The target was a Streptomyces protein containing a KANL3/Tex30 alpha/beta hydrolase-like domain; the sequence used may cover just one domain. Its site comprised an exposed beta strand flanked by helices and loops.

Target sequence: MIAGGRSAGARVACRTAGELGAAAVLALSFPLHPPGKPEKSRADELLGAGVPTLVVQGGNDPFGRPAEFPADGAYELVEIPFGDHSFAVPKRADIGQDEAVKRITDAVARWAGMLGA

The binder was a 121-residue nanobody that began as: EVQLVESGGGLVKPGGSLRLSCAASGFTFSTHTMAWFRQAPGKEREFVSAIQVLGGTSYVDSVKGRFTISRDNAKNSLYLQMNSLRAEDTAVYYCAARSFLNVIPNSYQYWGQGTLVTVSS

Here is the predicted structure of the unmutated complex.
């Protein structure tokens, strides 16, 4: 069983995975910190999930860009270039909205397949 | 048996470049996060860079923009391209591996013996 959520729901999934007996966590747009307040980090919730975790994060997400995430290797991190907190991409981005969505679903499918292996 | 064998170290002048390689065997390379660490004389081993199973990369701040980590799963090989080398990059560089299922922070199960990089005039 995979626990998952987006934004606040991703935080809940990380905090509750152990009690729920989840085998893994899927975190979409993990809100690492409030916009403009990187010192109010929630990285401990992510690092404390205690099960294999995938974070899918927009490259322009004001709640935490991929480079801001801890480099400890206890979770997988996939960047969606130009994506904001809702994975919306600007109309002038190098990738379109359909491609951004495809990258999300491909990353999740690949990750989930490795868990079953 | 698991083996990680680094190569590509050597002596280079400041501003120069080196490419490190790590050949892996004895485990399923494609399901492991791979990383480079380094240890300068008299100092503790420090994280340099990692590349995750799905391709995500990370770097210690002091090497960002100068070093590029990459992997080739078909060749079971990990690489570190080091550009604009500085004296403070002098160290023994180690290849390390951790399973993507390992949830213990900062825990790498497999380590190479290291390759020496010396950056000196």
């Amino acid at each position: 069983m995979i626990a998952g959520g987006r934004s606040a729901g991703a935080r809940v999934a990380c905090r509750t995975a152990g009690e729920l007996g989840a085998a893994a966590v899927l975190a979409l747009s993990f809100p690492l910190h409030p916009p403009g307040k990187p010192e109010k980090s929630r990285a401990d919730e992510l690092l404390g999930a205690g099960v294999p975790t995938l974070v899918v994060q927009g490259g322009n997400d004001p709640f935490g860009r991929p480079a801001e995430f801890p480099a400890d290797g206890a979770y997988e991190l996939v960047e969606i270039p130009f994506g904001d907190h809702s994975f919306a991409v600007p109309k002038r981005a190098d990738i379109g909205q359909d491609e951004a969505v495809k990258r999300i679903t491909d990353a999740v499918a690949r990750w989930a397949g490795m868990l079953g292996a | 048996e698991v083996q990680l064998v680094e190569s590509g170290g050597g002596l280079v002048k400041p501003g120069g470049s080196l490419r490190l390689s790590c050949a892996a065997s004895g485990f399923t390379f494609s399901t492991h996060t791979m990383a480079w660490f380094r240890q300068a004389p008299g100092k503790e081993r420090e994280f340099v860079s990692a590349i995750q199973v799905l391709g995500g990369t990370s770097y210690v701040d002091s090497v960002k923009g100068r070093f590029t980590i990459s992997r080739d799963n078909a060749k079971n090989s990990l690489y570190l391209q080091m550009n604009s080398l500085r004296a403070e990059d002098t160290a023994v560089y180690y290849c390390a591996a951790r399973s993507f299922l390992n949830v213990i922070p900062n825990s790498y199960q497999y380590w190479g013996q290291g390759t020496l990089v010396t950056v000196s005039s």

All structures and binding effects described here were predicted by computer rather than measured in a laboratory. Residues are numbered sequentially along each chain, not by an antibody scheme.

In the starting model, the nanobody's CDR2 loop lay along the strand. Its Gln52 hydrogen-bonded to the backbone of target Tyr75 and Leu77, while its Val53 and Leu54 used their own backbones to bond with target Glu76. In CDR3, Arg98 bonded to the backbone of target Gly73, and binder Phe100, Leu101 and Val103 covered nonpolar surface. Each mutant was compared with the baseline, the best design up to that point.

The first mutant, p.Val103Thr, left predicted binding unchanged. Threonine has nearly the shape of valine and rested on the same target residues, Gly50, Val51 and Pro52, suggesting that this loop tolerated a hydroxyl without rewarding it. The change was not kept.

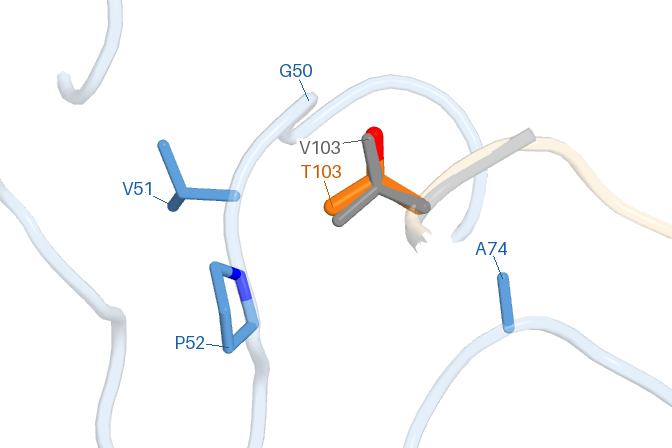
The p.Val103Thr change, with the old side chain in gray, the new one in orange, and target Gly50, Val51, Pro52 and Ala74 in blue. These views use one predicted model apiece and draw its polar contacts as dashes; the text goes by what most predictions agree on, which may be fewer bonds.

Nearby, p.Leu101Tyr made no appreciable difference to expected affinity and was set aside. The leucine's contact with target Pro52 gave way to a hydrogen bond with the backbone of target Met114. Binder Phe100 picked up the proline contact, which may have evened out the exchange.

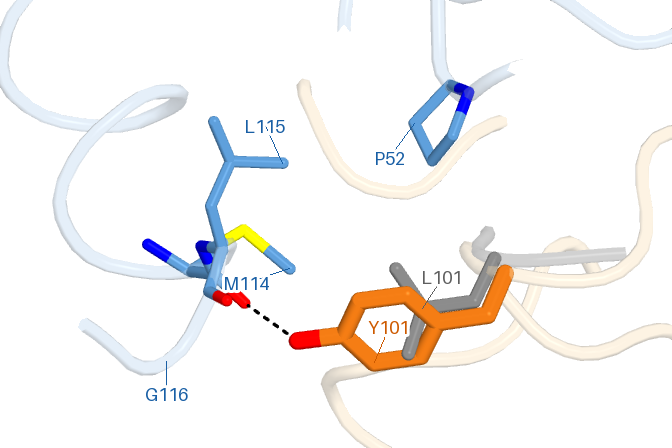
The p.Leu101Tyr change beside target Pro52, Met114 and Leu115.

In CDR2, p.Leu54Trp was predicted to weaken binding greatly. The leucine had nestled among target Glu76, Val78, Arg110 and Met114, whereas the mutant could not be placed reliably. An indole ring was probably too bulky for this space between strand and helix.

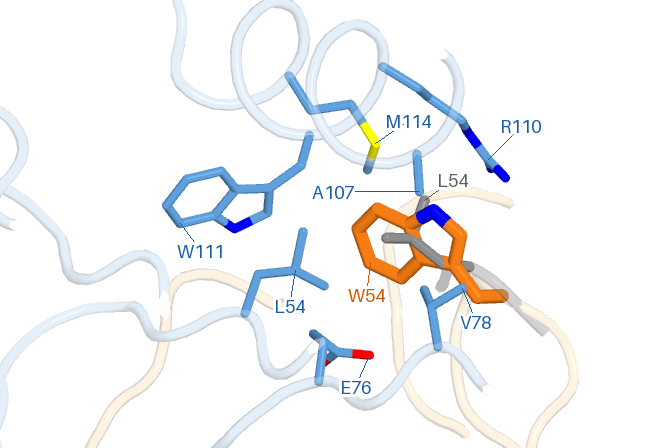
The p.Leu54Trp change among target Glu76, Val78, Arg110 and Met114.

With p.Leu54Ile, predicted binding was reduced. Isoleucine preserved the backbone hydrogen bond and most of the packing but no longer touched target Arg110. Because it branches closer to the backbone than leucine, it may have filled the space less well despite its equal size.

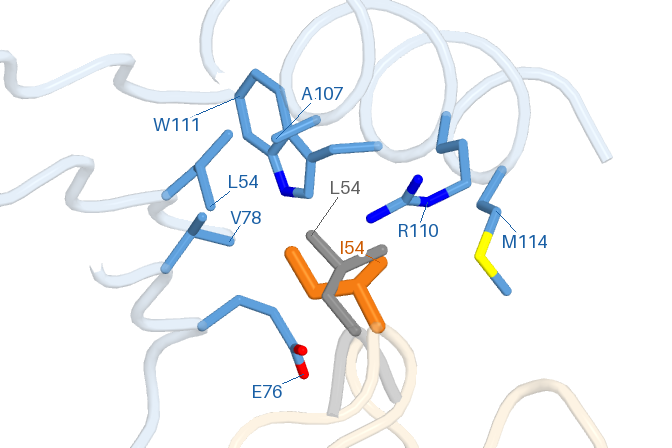
The p.Leu54Ile change with target Glu76, Val78, Arg110 and Met114.

The CDR3 mutant p.Phe100Trp was predicted to be neutral, so the baseline stood. The larger ring stayed against target Met114 and Leu115 and extended to target Pro52. Binder Leu101 lost its contact with that proline, so one side chain seemed merely to take over another's job.

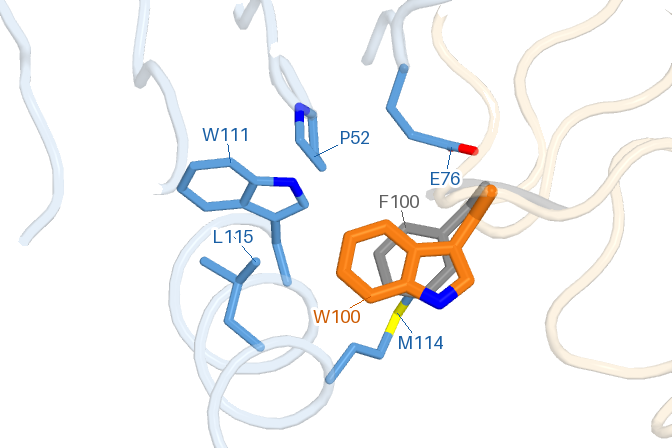
The p.Phe100Trp change near target Pro52, Met114 and Leu115.

A large predicted loss followed p.Leu54Asp. No dependable bound arrangement emerged, leaving only a chemical inference: a short, charged side chain would forfeit leucine's packing against target Val78 and Met114 and be costly to strip of water.

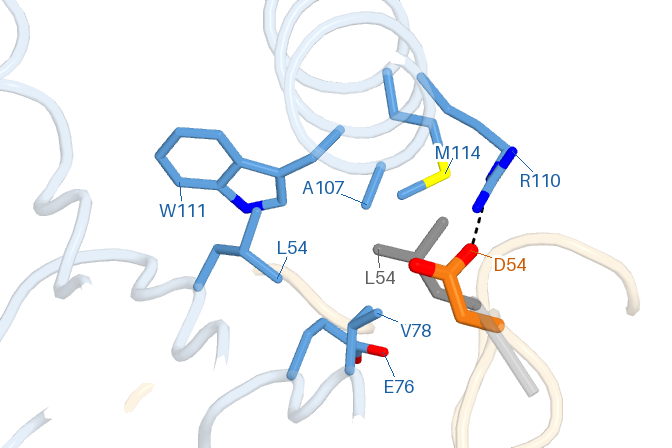
The p.Leu54Asp change amid target Glu76, Val78, Arg110 and Met114.

One methylene longer, p.Leu54Glu was also expected to reduce affinity sharply. Its placement was likewise uncertain. Extra reach apparently did not make an acid acceptable, even with target Arg110 nearby, and repulsion from target Glu76 may have contributed.

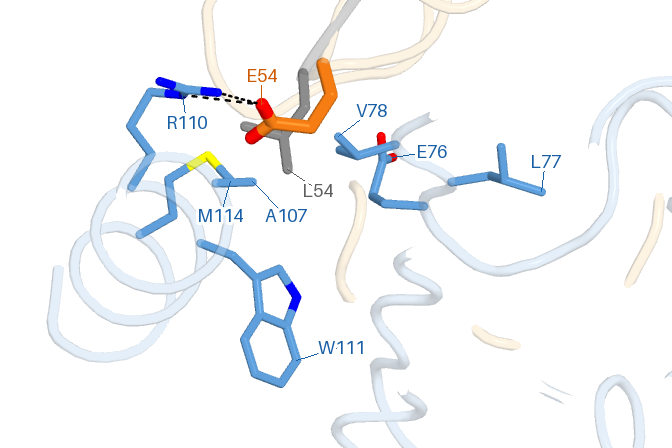
The p.Leu54Glu change alongside target Glu76, Val78 and Arg110.

Further along CDR2, p.Gly56Tyr improved predicted binding and became the baseline. Glycine had only grazed target Leu77. Tyrosine lay against both that leucine and target Pro66 and hydrogen-bonded to the proline's backbone, while binder Ser58 gained a bond to the backbone of target Ala71. A ring tipped with a hydroxyl plausibly suited this patch, where nonpolar side chains sat beside an available carbonyl.

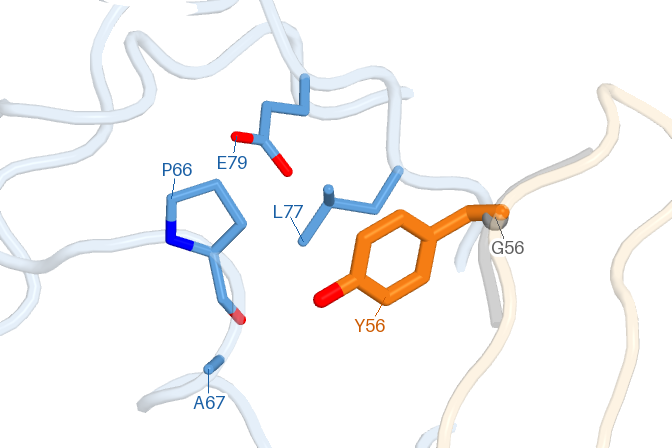
The p.Gly56Tyr change with target Pro66, Ala67, Leu77 and Glu79.

On this baseline, p.Leu54Ile again gave a predicted loss. It kept the backbone bond to target Glu76 and the contact with target Val78, but traded target Arg110 and Met114 for Trp111. Both isoleucine mutants thus lacked the arginine contact, consistent with a mismatch in shape.

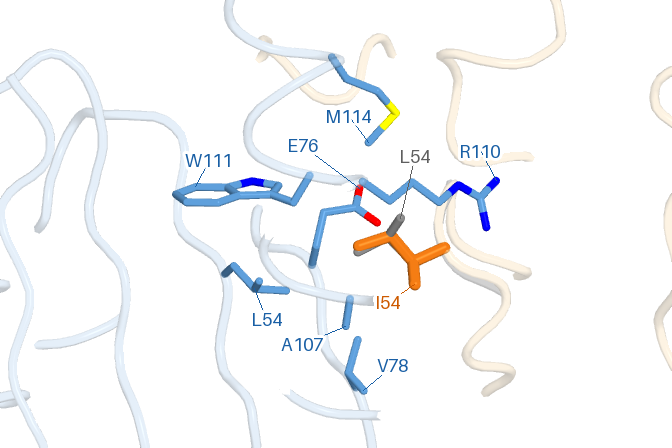
The p.Leu54Ile change near target Val78, Arg110, Trp111 and Met114.

The p.Leu54Arg change was predicted to weaken binding severely. The model offered no trustworthy contacts to compare with leucine's. Since acids had also fared badly, the likely problem was burying charge of either sign, perhaps compounded here by target Arg110.

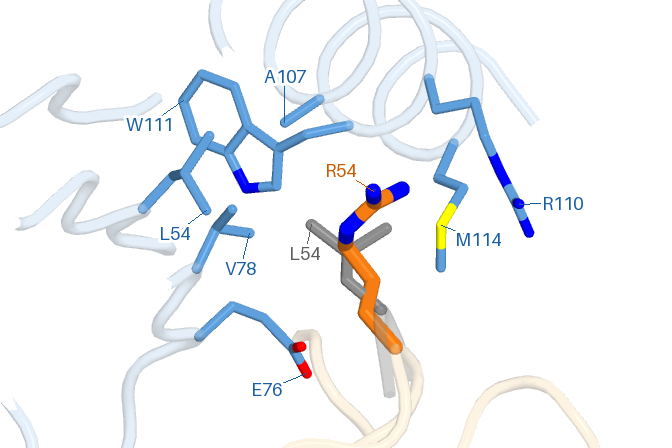
The p.Leu54Arg change among target Glu76, Val78, Arg110 and Met114.

Repeated with binder Tyr56 present, p.Val103Thr left expected affinity about the same and was not adopted. Threonine once more matched valine's contacts with target Gly50, Val51 and Pro52.

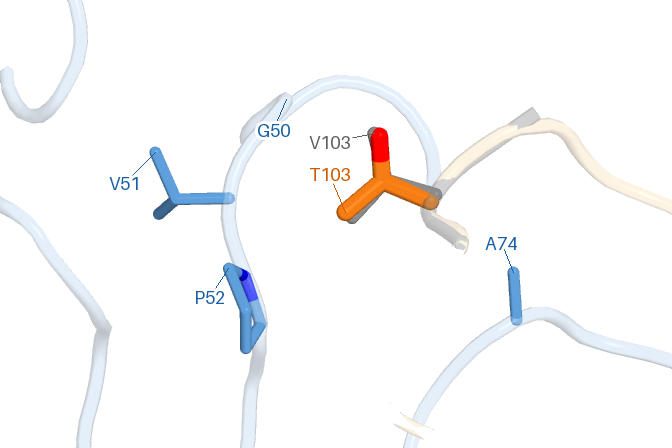
The p.Val103Thr change beside target Gly50, Val51 and Pro52.

In CDR2, p.Val53Phe reduced predicted binding. Valine had made a backbone hydrogen bond to target Glu76 and leaned on target Met114. Phenylalanine reached target Trp111 but lost both of those interactions, as did neighboring binder Leu54. Making room for the ring probably displaced the loop.

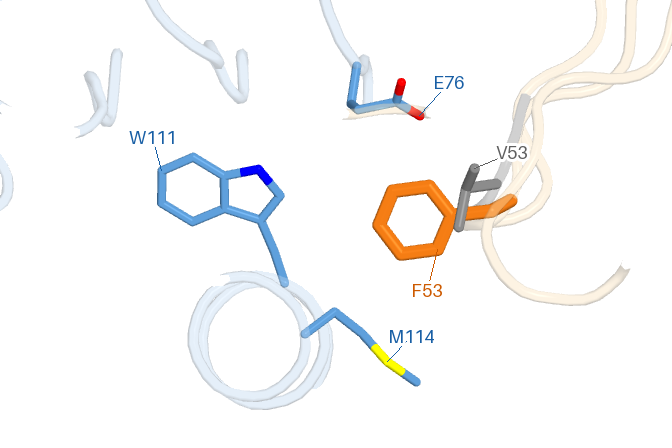
The p.Val53Phe change with target Glu76, Trp111 and Met114.

In CDR3, p.Asn102Arg was expected to enhance affinity and was carried forward. Asparagine had only brushed target Ala74, and arginine formed no persistent contact, so direct interactions did not explain the result. Packing shifted elsewhere: binder Phe100, for example, gained target Glu76 and Trp111, while binder Leu101 left target Pro52. An indirect effect on loop conformation was one possibility.

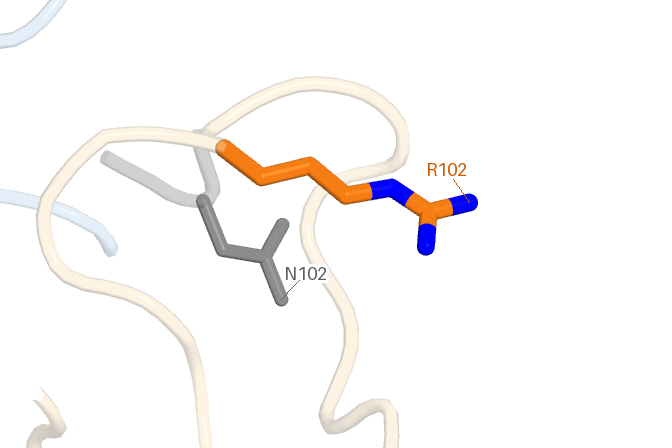
The p.Asn102Arg change, with no target residue close enough to be drawn.

When p.Val53Phe was applied to this baseline, the predicted loss was large. The ring retained contact with target Met114 this time, yet binder positions 53 and 54 again lost their backbone bonds to target Glu76, pointing to those bonds as a common cause. A salt bridge between binder Arg98 and target Asp72 also disappeared.

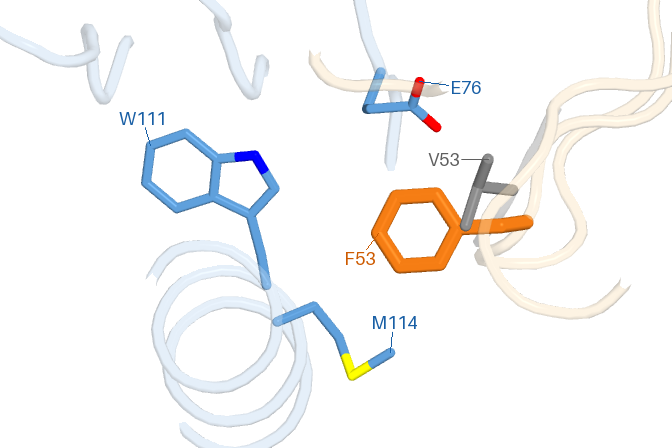
The p.Val53Phe change next to target Glu76, Trp111 and Met114.

A repeat of p.Leu54Asp greatly reduced predicted binding. Leucine had been contacting target Glu76, Val78, Arg110 and Trp111, and the mutant again lacked a credible bound position. The changes adopted elsewhere evidently could not offset a charge here.

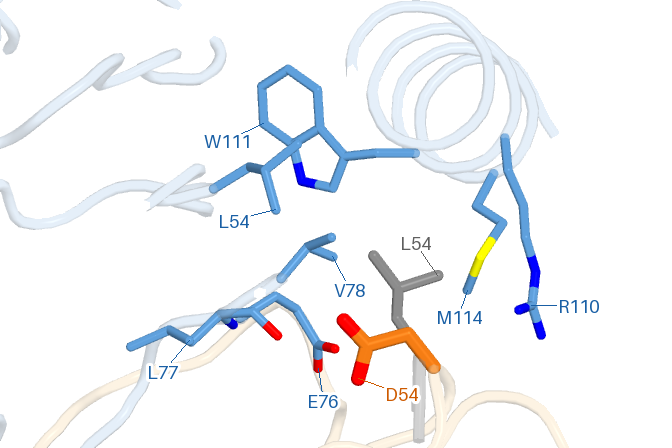
The p.Leu54Asp mutant laid onto the earlier design's pose, with target Glu76, Val78, Arg110 and Trp111.

The CDR3 change p.Tyr108His was expected to reduce affinity. Tyrosine had pressed against target Asp72 and hydrogen-bonded to it, whereas the shorter histidine scarcely reached it. Binder Arg98 lost its salt bridge to that aspartate, and binder Leu54 its backbone bond to target Glu76, suggesting that the tyrosine helped steady the wider interface.

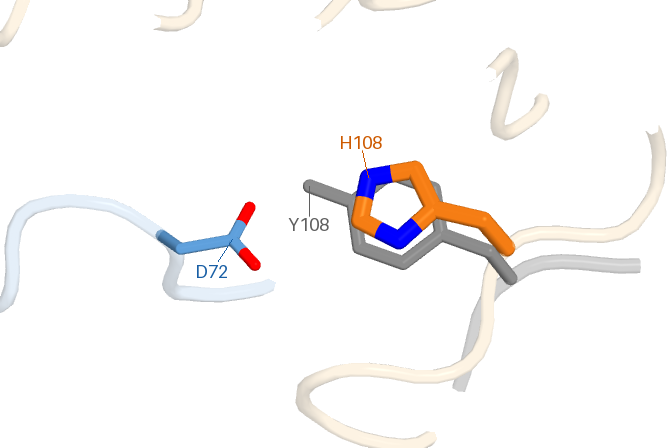
The p.Tyr108His change beside target Asp72.

The p.Phe100Met change was predicted to strengthen binding and was kept. Methionine preserved the contacts with target Glu76, Trp111 and Met114 while giving up Leu115, and binder Val53 gained packing on target Glu76. These shifts offered no clear explanation. Given tryptophan's neutral result on an earlier baseline, a flexible fit may have mattered more than size.

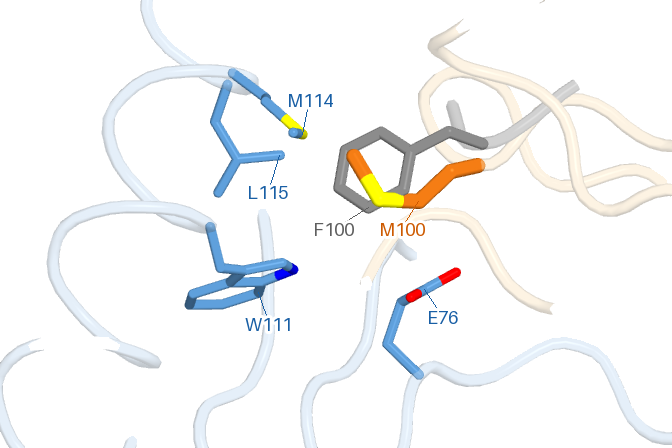
The p.Phe100Met change with target Glu76, Trp111, Met114 and Leu115.

The best design overall was p.Gly56Tyr/p.Phe100Met/p.Asn102Arg, which showed a large predicted gain over the start and a confidently modelled interface.

Its sequence was: EVQLVESGGGLVKPGGSLRLSCAASGFTFSTHTMAWFRQAPGKEREFVSAIQVLGYTSYVDSVKGRFTISRDNAKNSLYLQMNSLRAEDTAVYYCAARSMLRVIPNSYQYWGQGTLVTVSS

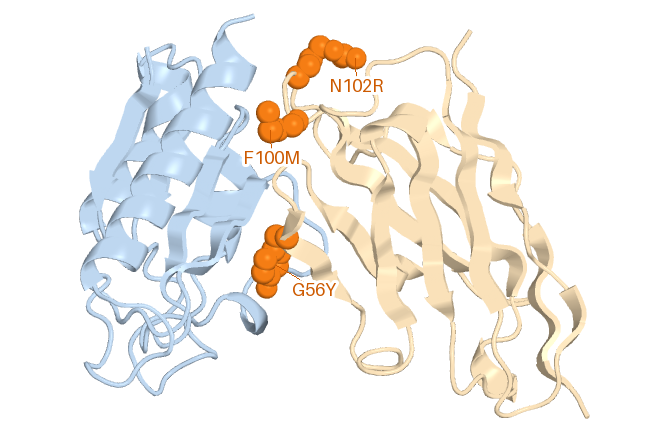
The final complex, with the target in pale blue, the binder in pale orange and the side chains of p.Gly56Tyr/p.Phe100Met/p.Asn102Arg as orange spheres.

Against this target, the predictions favored a binder anchored by CDR2, with Gln52 bonded to the strand's backbone and the backbones of Val53 and Leu54 bonded to target Glu76. Binder position 53 called for a compact side chain and position 54 for leucine's nonpolar shape, while tyrosine at 56 extended the interface to target Pro66 and Leu77. In CDR3, they favored Arg98 and Tyr108 around target Asp72, a flexible hydrophobic residue at 100 and, for unclear reasons, arginine at 102. Binder positions 101 and 103 tolerated the changes tried. The binder changes to avoid were a bulky ring at 53, the shorter histidine at 108, beta branching at 54 and, above all, charge or a large ring at that same position.